Engineer: An aspartate sits amid an acidic helical patch on our target, an XRE family transcriptional regulator. How does the nanobody meet it?

Target sequence: MSTVPIGKFLRRLRIDYDERLFDMAKKVGVSSAFLSAVENGHKKASNPLINKISKIYNLTPSQKADLYDDVAISQQDLNLSAFSQEKQQAIIMFAIKFDGLSESQHNAIKRILEE

Starting nanobody: QVQLVETGGGLVQPGGSLRLSCTASGFTFSNHGMRWVRQAPGKGLEWLSGISTGGDYKTYADSVKGRFTISRDNAKNTLYLQMNSLQPDDTAVYFCAARNPGRYGAGYDDLDYYYWGQGTQVTVSS

Computed backbone of the complex, before any changes:
Amino acid sequence: MSTVPIGKFLRRLRIDYDERLFDMAKKVGVSSAFLSAVENGHKKASNPLINKISKIYNLTPSQKADLYDDVAISQQDLNLSAFSQEKQQAIIMFAIKFDGLSESQHNAIKRILEE
Amino acid sequence: QVQLVETGGGLVQPGGSLRLSCTASGFTFSNHGMRWVRQAPGKGLEWLSGISTGGDYKTYADSVKGRFTISRDNAKNTLYLQMNSLQPDDTAVYFCAARNPGRYGAGYDDLDYYYWGQGTQVTVSS
Repeated sequence: MSTVPIGKFLRRLRIDYDERLFDMAKKVGVSSAFLSAVENGHKKASNPLINKISKIYNLTPSQKADLYDDVAISQQDLNLSAFSQEKQQAIIMFAIKFDGLSESQHNAIKRILEE
Repeated sequence: QVQLVETGGGLVQPGGSLRLSCTASGFTFSNHGMRWVRQAPGKGLEWLSGISTGGDYKTYADSVKGRFTISRDNAKNTLYLQMNSLQPDDTAVYFCAARNPGRYGAGYDDLDYYYWGQGTQVTVSS
């Protein structure tokens, strides 16, 4: 949890500025609880928040791209809107029935997906 | 096994154009920010451009801004670099690289890339 990429990025950034979580949260205008949740992958930083961090900490364009990437990677929620309605329904059905699958069913699905 | 394979390099006259491709396999391409980096003869690595995982944030070094365009097609696991108005000092080996998630560097001189391609030679000569 604390090892997700956005958390690594922000902690390393704070080390460079000799700051704690509370200091960063105050500067960017969010609660410490929210920032902690972002760092642990439980909440996603919005584009406005990414922009604010970039501006306050004087990130280069490359570093801003790094932050953008780490936000996206740390909250790997399925983006169902990119799929057809038919595929969205299938993904939801799979999620609902997942715990009821046998080991052989899990392996068969893995095999198909790995093809 | 992880592979990044650059293609599209070659010899071109000054003012010409080339389009580089980088095809990825063996990892989840869409989970990685991608970068183009070059190494001119006798020089160190020079970061050129970066693109976010979804392709909606792009950035360029000043030396190539306005001449080079980065793009990606996540459905084809392919990264592109369109290079226009090429000049002799653009001669270099061009590498694609997958960014190492969670790394924060002081700039592009502190390159901590997860996967590297073999590179493709671009030569600009009359």

Analyst: That is target Asp69, which forms a salt bridge with binder Arg35, while binder Arg99 pairs with target Asp66 and Asp70. All structures and binding effects here are computed estimates, untested by experiment.

Engineer: What does Thr53Tyr + Pro101Lys + Gly105His do to the binder?

Analyst: Thr53 in CDR2 makes a backbone hydrogen bond to target Asp69 and touches target Ile73. In CDR3, Pro101 rests against target Pro5 and Ile73, and Gly105 grazes target Gln63. The variant ranks worse, with no reliable pose to show why.

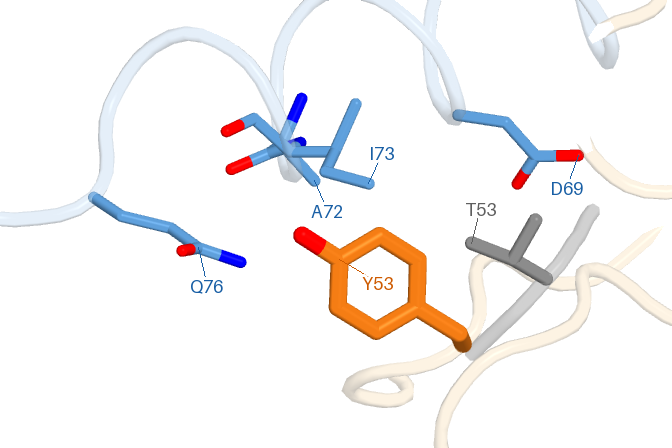
Thr53Tyr is shown near target Asp69 and Ile73, with the old side chain gray, the new one orange and target residues blue. Here and below, any dashes link polar atoms that lie close in one sampled model; some don't hold up in repeat predictions, and the text doesn't count them.

Engineer: And Arg35Glu + Arg103Leu + Tyr108Val?

Analyst: Arg35 bridges to target Asp66 and Asp69, Arg103 lies against the like-charged target Arg12, and Tyr108 brushes target Ser62. Predicted binding is reduced. The pose is uncertain, but glutamate facing aspartates could plausibly cost more than relieving the arginine repulsion gains.

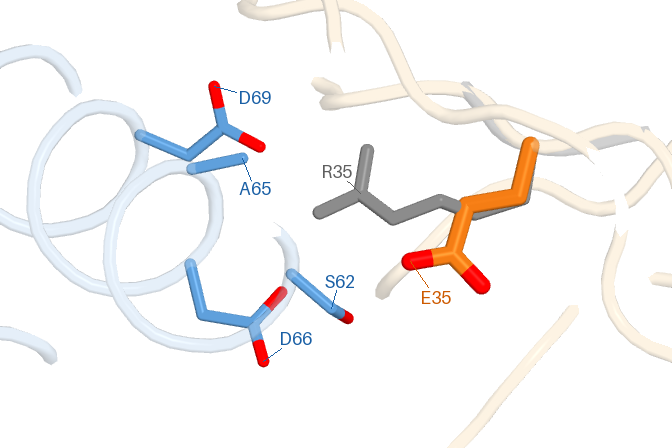
Arg35Glu is overlaid on the earlier pose beside target Asp66 and Asp69.

Engineer: What about Asn31Asp + Thr53Asn + Asp56Lys?

Analyst: Asn31 just reaches target Ile73, Thr53 meets target Asp69 and Ile73, and Asp56 leans on target Tyr68. Computed binding goes down. Without a dependable pose, no single swap can be blamed.

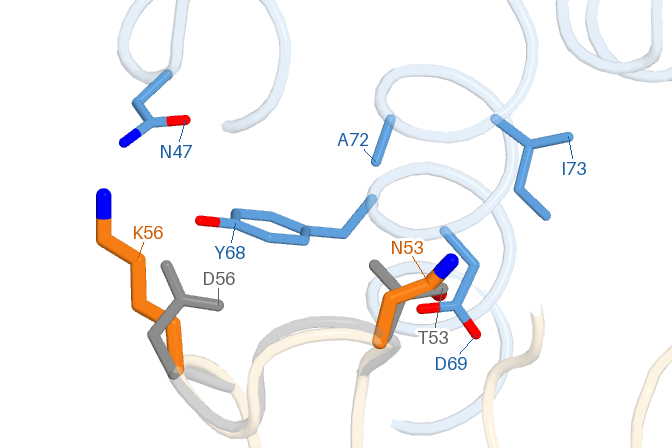
Thr53Asn + Asp56Lys is overlaid on the earlier pose near target Tyr68, Asp69 and Ile73.

Engineer: How does Gly33Asn + Asp56Trp + Tyr57Gln fare?

Analyst: Gly33 skims target Asp69. Asp56 and Tyr57 both contact target Tyr68, with Tyr57 also covering target Lys64 and Ala65. This trial ranks worse. Its contacts are unresolved, though losing the ring at 57 may contribute.

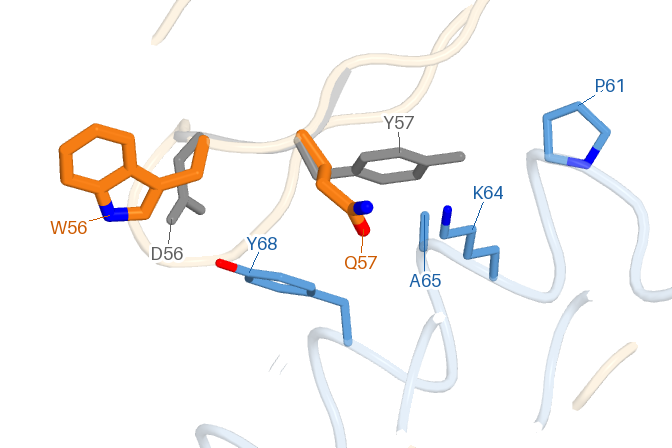
Asp56Trp + Tyr57Gln is overlaid on the earlier pose by target Lys64, Ala65 and Tyr68.

Engineer: And Gly33Leu + Asp56Glu?

Analyst: Again, the old residues graze target Asp69 and rest on target Tyr68, respectively. Predicted binding is reduced, and the placement is unclear. Leucine may crowd the acidic patch where glycine fits.

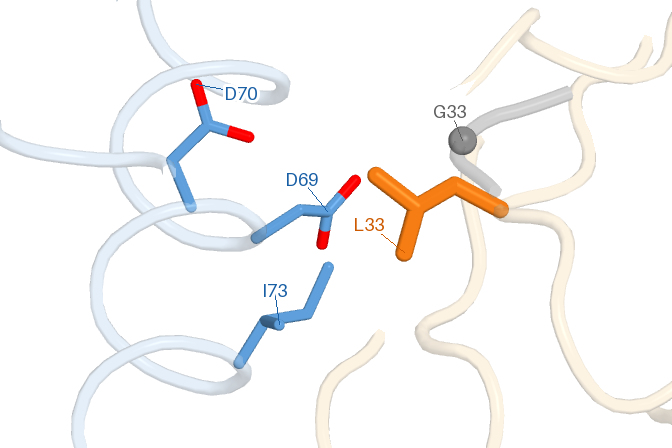
Gly33Leu appears with target Asp69, Asp70 and Ile73.

Engineer: What happens with Thr53Tyr + Pro101Glu?

Analyst: Both old residues touch target Ile73, with Thr53 also reaching target Asp69 and Pro101 target Pro5. Computed binding goes down, leaving no trustworthy pose. Either charge at 101 now accompanies a loss, but always alongside Thr53Tyr, so the causes are entangled.

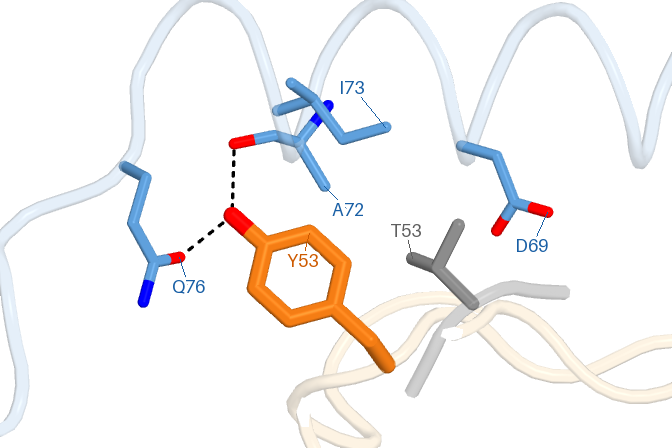
Thr53Tyr appears with target Asp69, Ala72, Ile73 and Gln76.

Engineer: And Thr53Glu + Tyr57Val + Gly102Ser?

Analyst: Thr53 and Gly102 make backbone hydrogen bonds to target Asp69 and Asp70, respectively, and Tyr57 lies along target Lys64, Ala65 and Tyr68. It ranks worse, so the start remains the best design so far. The pose is unsettled, but added negative charge near the aspartates may be unfavorable.

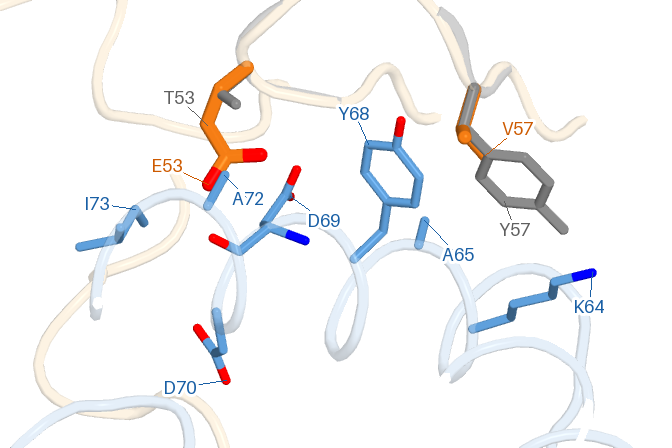
Thr53Glu + Tyr57Val is overlaid on the earlier pose near target Tyr68, Asp69 and Asp70.

Engineer: What about Thr53Asn + Tyr114Ala?

Analyst: Thr53 contacts target Asp69 and Ile73, while Tyr114 in CDR3 has no stable partner on the target. This ranks far better, and both swaps carry forward. Asn53 hydrogen-bonds to target Gln76, binder Arg35 gains a hydrogen bond to the backbone of target Ala65, and binder Tyr57 trades target Lys64 and Ala65 for Ala72. The amide's longer reach may help, but Thr53Asn also appears in an earlier losing combination, and Tyr114Ala could act through loop shape.

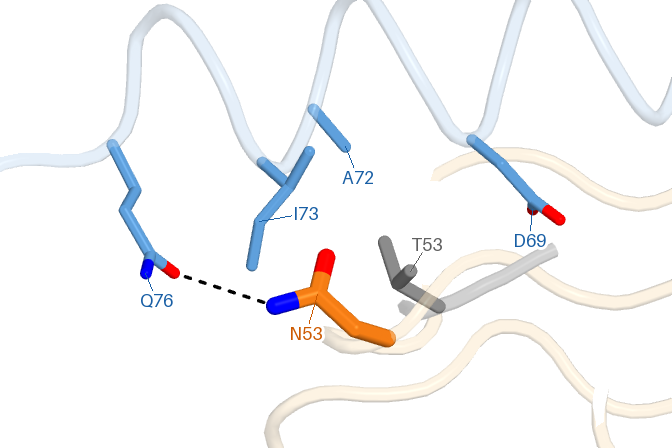
Thr53Asn is shown among target Asp69, Ile73 and Gln76.

Engineer: From there, what does Tyr57Met + Gly105Leu do?

Analyst: Tyr57 now hydrogen-bonds to target Asn47 and rests on target Tyr68 and Ala72, while Gly105 makes a backbone hydrogen bond to target Gln63. Predicted binding is essentially unchanged, and neither swap is kept. Met57 retains only target Tyr68, and Leu105 preserves the backbone bond. Gains elsewhere, including a backbone bond from binder Gly102 to target Arg12, may offset the losses.

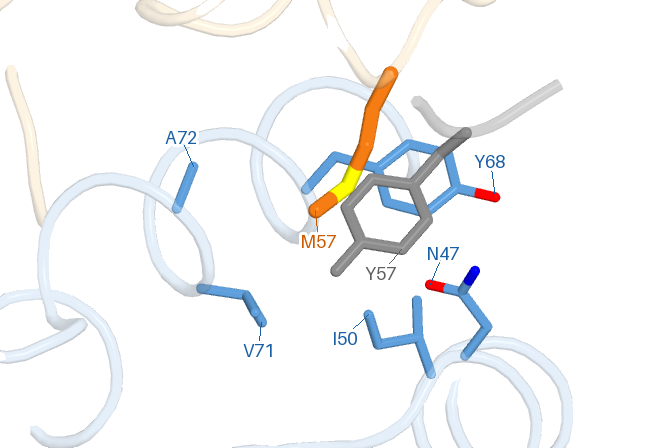
Tyr57Met appears with target Asn47, Tyr68 and Ala72.

Engineer: And Gly33Arg + Arg35Asn + Tyr108Thr?

Analyst: Gly33 grazes target Asp69, Arg35 holds target Ala65, Asp66 and Asp69, and Tyr108 touches target Thr60. Computed binding goes down sharply, with no reliable pose. Asparagine cannot form salt bridges, and an arginine at 33 apparently fails to compensate.

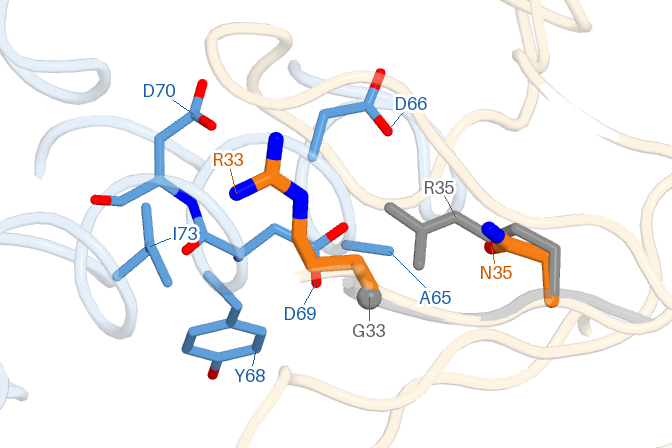
Gly33Arg + Arg35Asn is overlaid on the earlier pose beside target Ala65, Asp66 and Asp69.

Engineer: How about Tyr57Val + Tyr104Val?

Analyst: Tyr57 meets target Asn47, Tyr68 and Ala72, and Tyr104 in CDR3 nestles against target Phe9, Arg12, Leu13 and Gln63. The pair ranks worse. Val57 keeps only target Tyr68, and Val104 only target Phe9 and Arg12, suggesting that valine is too short to cover these surfaces.

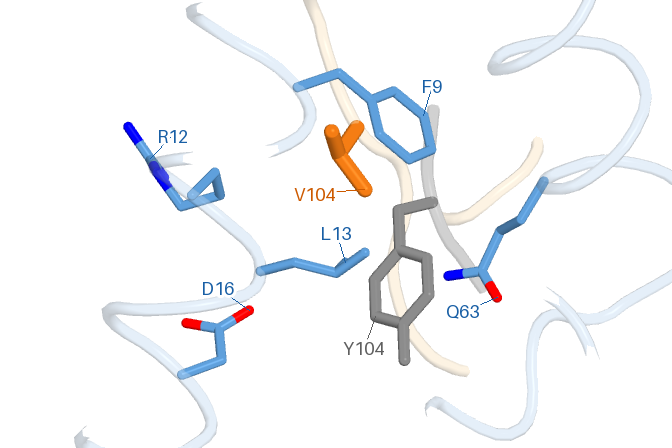
Tyr104Val is shown with target Phe9, Arg12, Leu13 and Gln63.

Engineer: And Tyr57Leu + Tyr104Phe?

Analyst: These replace the same tyrosines, beside target Tyr68 and Phe9 respectively. Predicted binding is greatly reduced. Leu57 touches only target Tyr68. Phe104 retains target Phe9, Arg12 and Leu13 but loses Gln63, as does the backbone of binder Gly105. The missing hydroxyls may matter, though the contacts don't explain a larger drop than with valines.

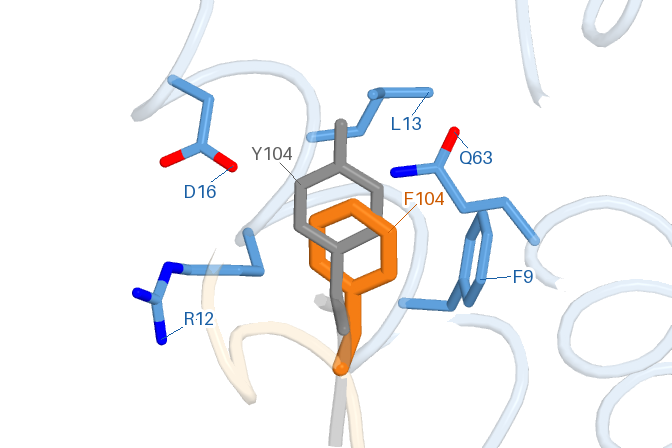
Tyr104Phe is shown with target Phe9, Leu13, Asp16 and Gln63.

Engineer: What comes of Gly54Asn + Gly102Tyr + Tyr108Arg?

Analyst: Gly54 has no lasting target contact, Gly102 makes a backbone bond to target Asp70, and Tyr108 rests on target Thr60. Predicted binding is improved, making this the best design so far. Asn54 only brushes target Ala72, and neither Tyr102 nor Arg108 holds the target steadily. The pose shifts: binder Tyr104 leaves target Phe9 for Pro5 and Lys8, and binder Ala106 takes over that phenylalanine. The benefit may come from this repacking, with no swap individually credited.

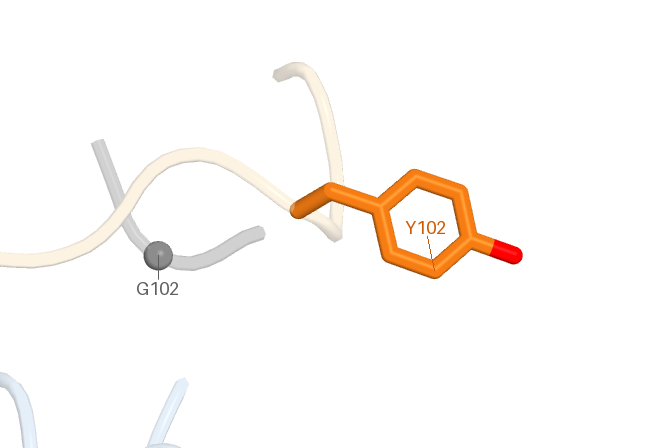
Gly102Tyr is shown with the old binder overlaid on the new pose and no target residue near enough to draw.

Engineer: On that design, what about Asn31Phe + His32Tyr + Asn54Gly?

Analyst: Asn31 and Asn54 lightly touch target Ile73 and Ala72, respectively, and His32 has no consistent contact. The variant ranks worse. Phe31 reaches target Ala95 and Ile96, Tyr32 hydrogen-bonds to the latter's backbone, and Gly54 stays unengaged, while binder Tyr104 loses target Pro5. Reverting position 54 may matter, but the contacts give no clear explanation.

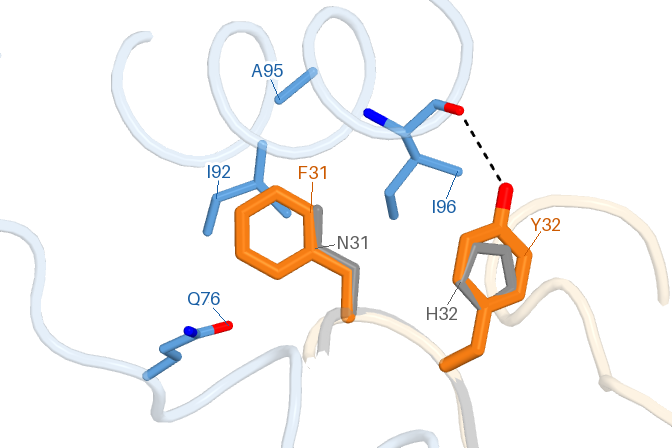
Asn31Phe + His32Tyr appears near target Ala95 and Ile96, with the old binder overlaid on the new pose.

Engineer: And Ile51Trp + Tyr57Leu?

Analyst: Ile51 skims target Asp69, and Tyr57 spans target Tyr68, Val71 and Ala72. Computed binding goes down steeply. The pose moves, Trp51 finds no steady target partner, Leu57 keeps only target Tyr68, and binder Thr59 loses target Pro61. Reduced coverage at 57 and extra bulk at 51 could both contribute.

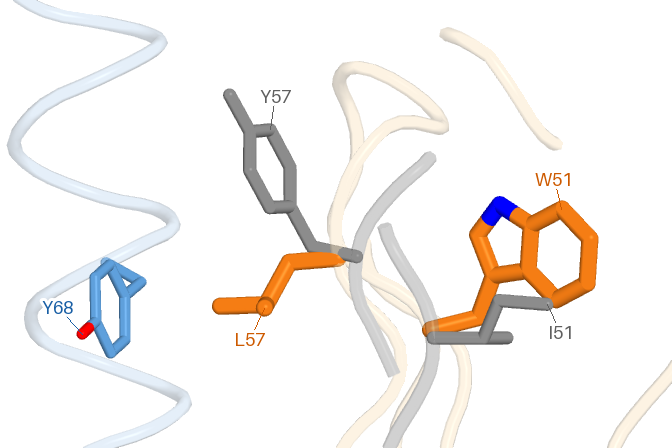
Ile51Trp + Tyr57Leu appears with target Tyr68, the old binder overlaid on the new pose.

Engineer: Which design is best overall?

Analyst: The one carrying Thr53Asn + Gly54Asn + Gly102Tyr + Tyr108Arg + Tyr114Ala. It ranks far better than the start, with moderate confidence in its predicted interface.

Final sequence: QVQLVETGGGLVQPGGSLRLSCTASGFTFSNHGMRWVRQAPGKGLEWLSGISNNGDYKTYADSVKGRFTISRDNAKNTLYLQMNSLQPDDTAVYFCAARNPYRYGAGRDDLDYAYWGQGTQVTVSS

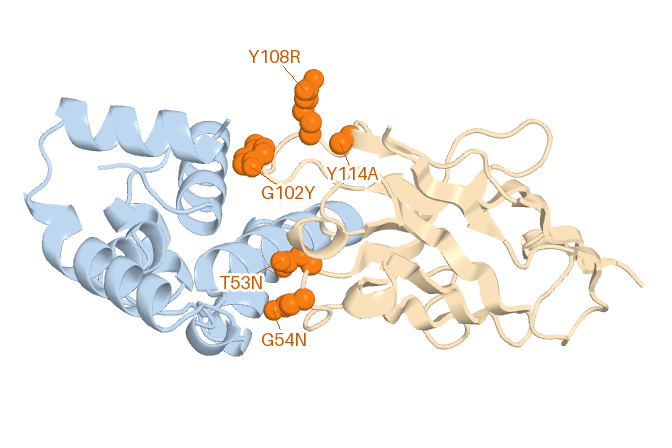
The final complex shows the target in pale blue and the binder in pale orange, with side chains changed from the start as orange spheres.

Engineer: So what does this target want from a binder?

Analyst: The predictions favor arginines at binder positions 35 and 99, facing target Asp66, Asp69 and Asp70. Around them, binder Asn53 offers an amide to target Gln76, binder Tyr57 lays a broad ring over target Tyr68, Val71 and Ala72, and binder Trp47 and Thr59 cover target Pro61 and Ala65. In CDR3, Tyr104 and the small Ala106 cover target Pro5, Lys8 and Phe9.

They disfavor removing Arg35, enlarging Gly33, putting tyrosine or glutamate at 53, or replacing Tyr104. At 57, valine, leucine and glutamine accompany losses, while methionine appears tolerated. Because every trial combines swaps, these preferences remain inferences.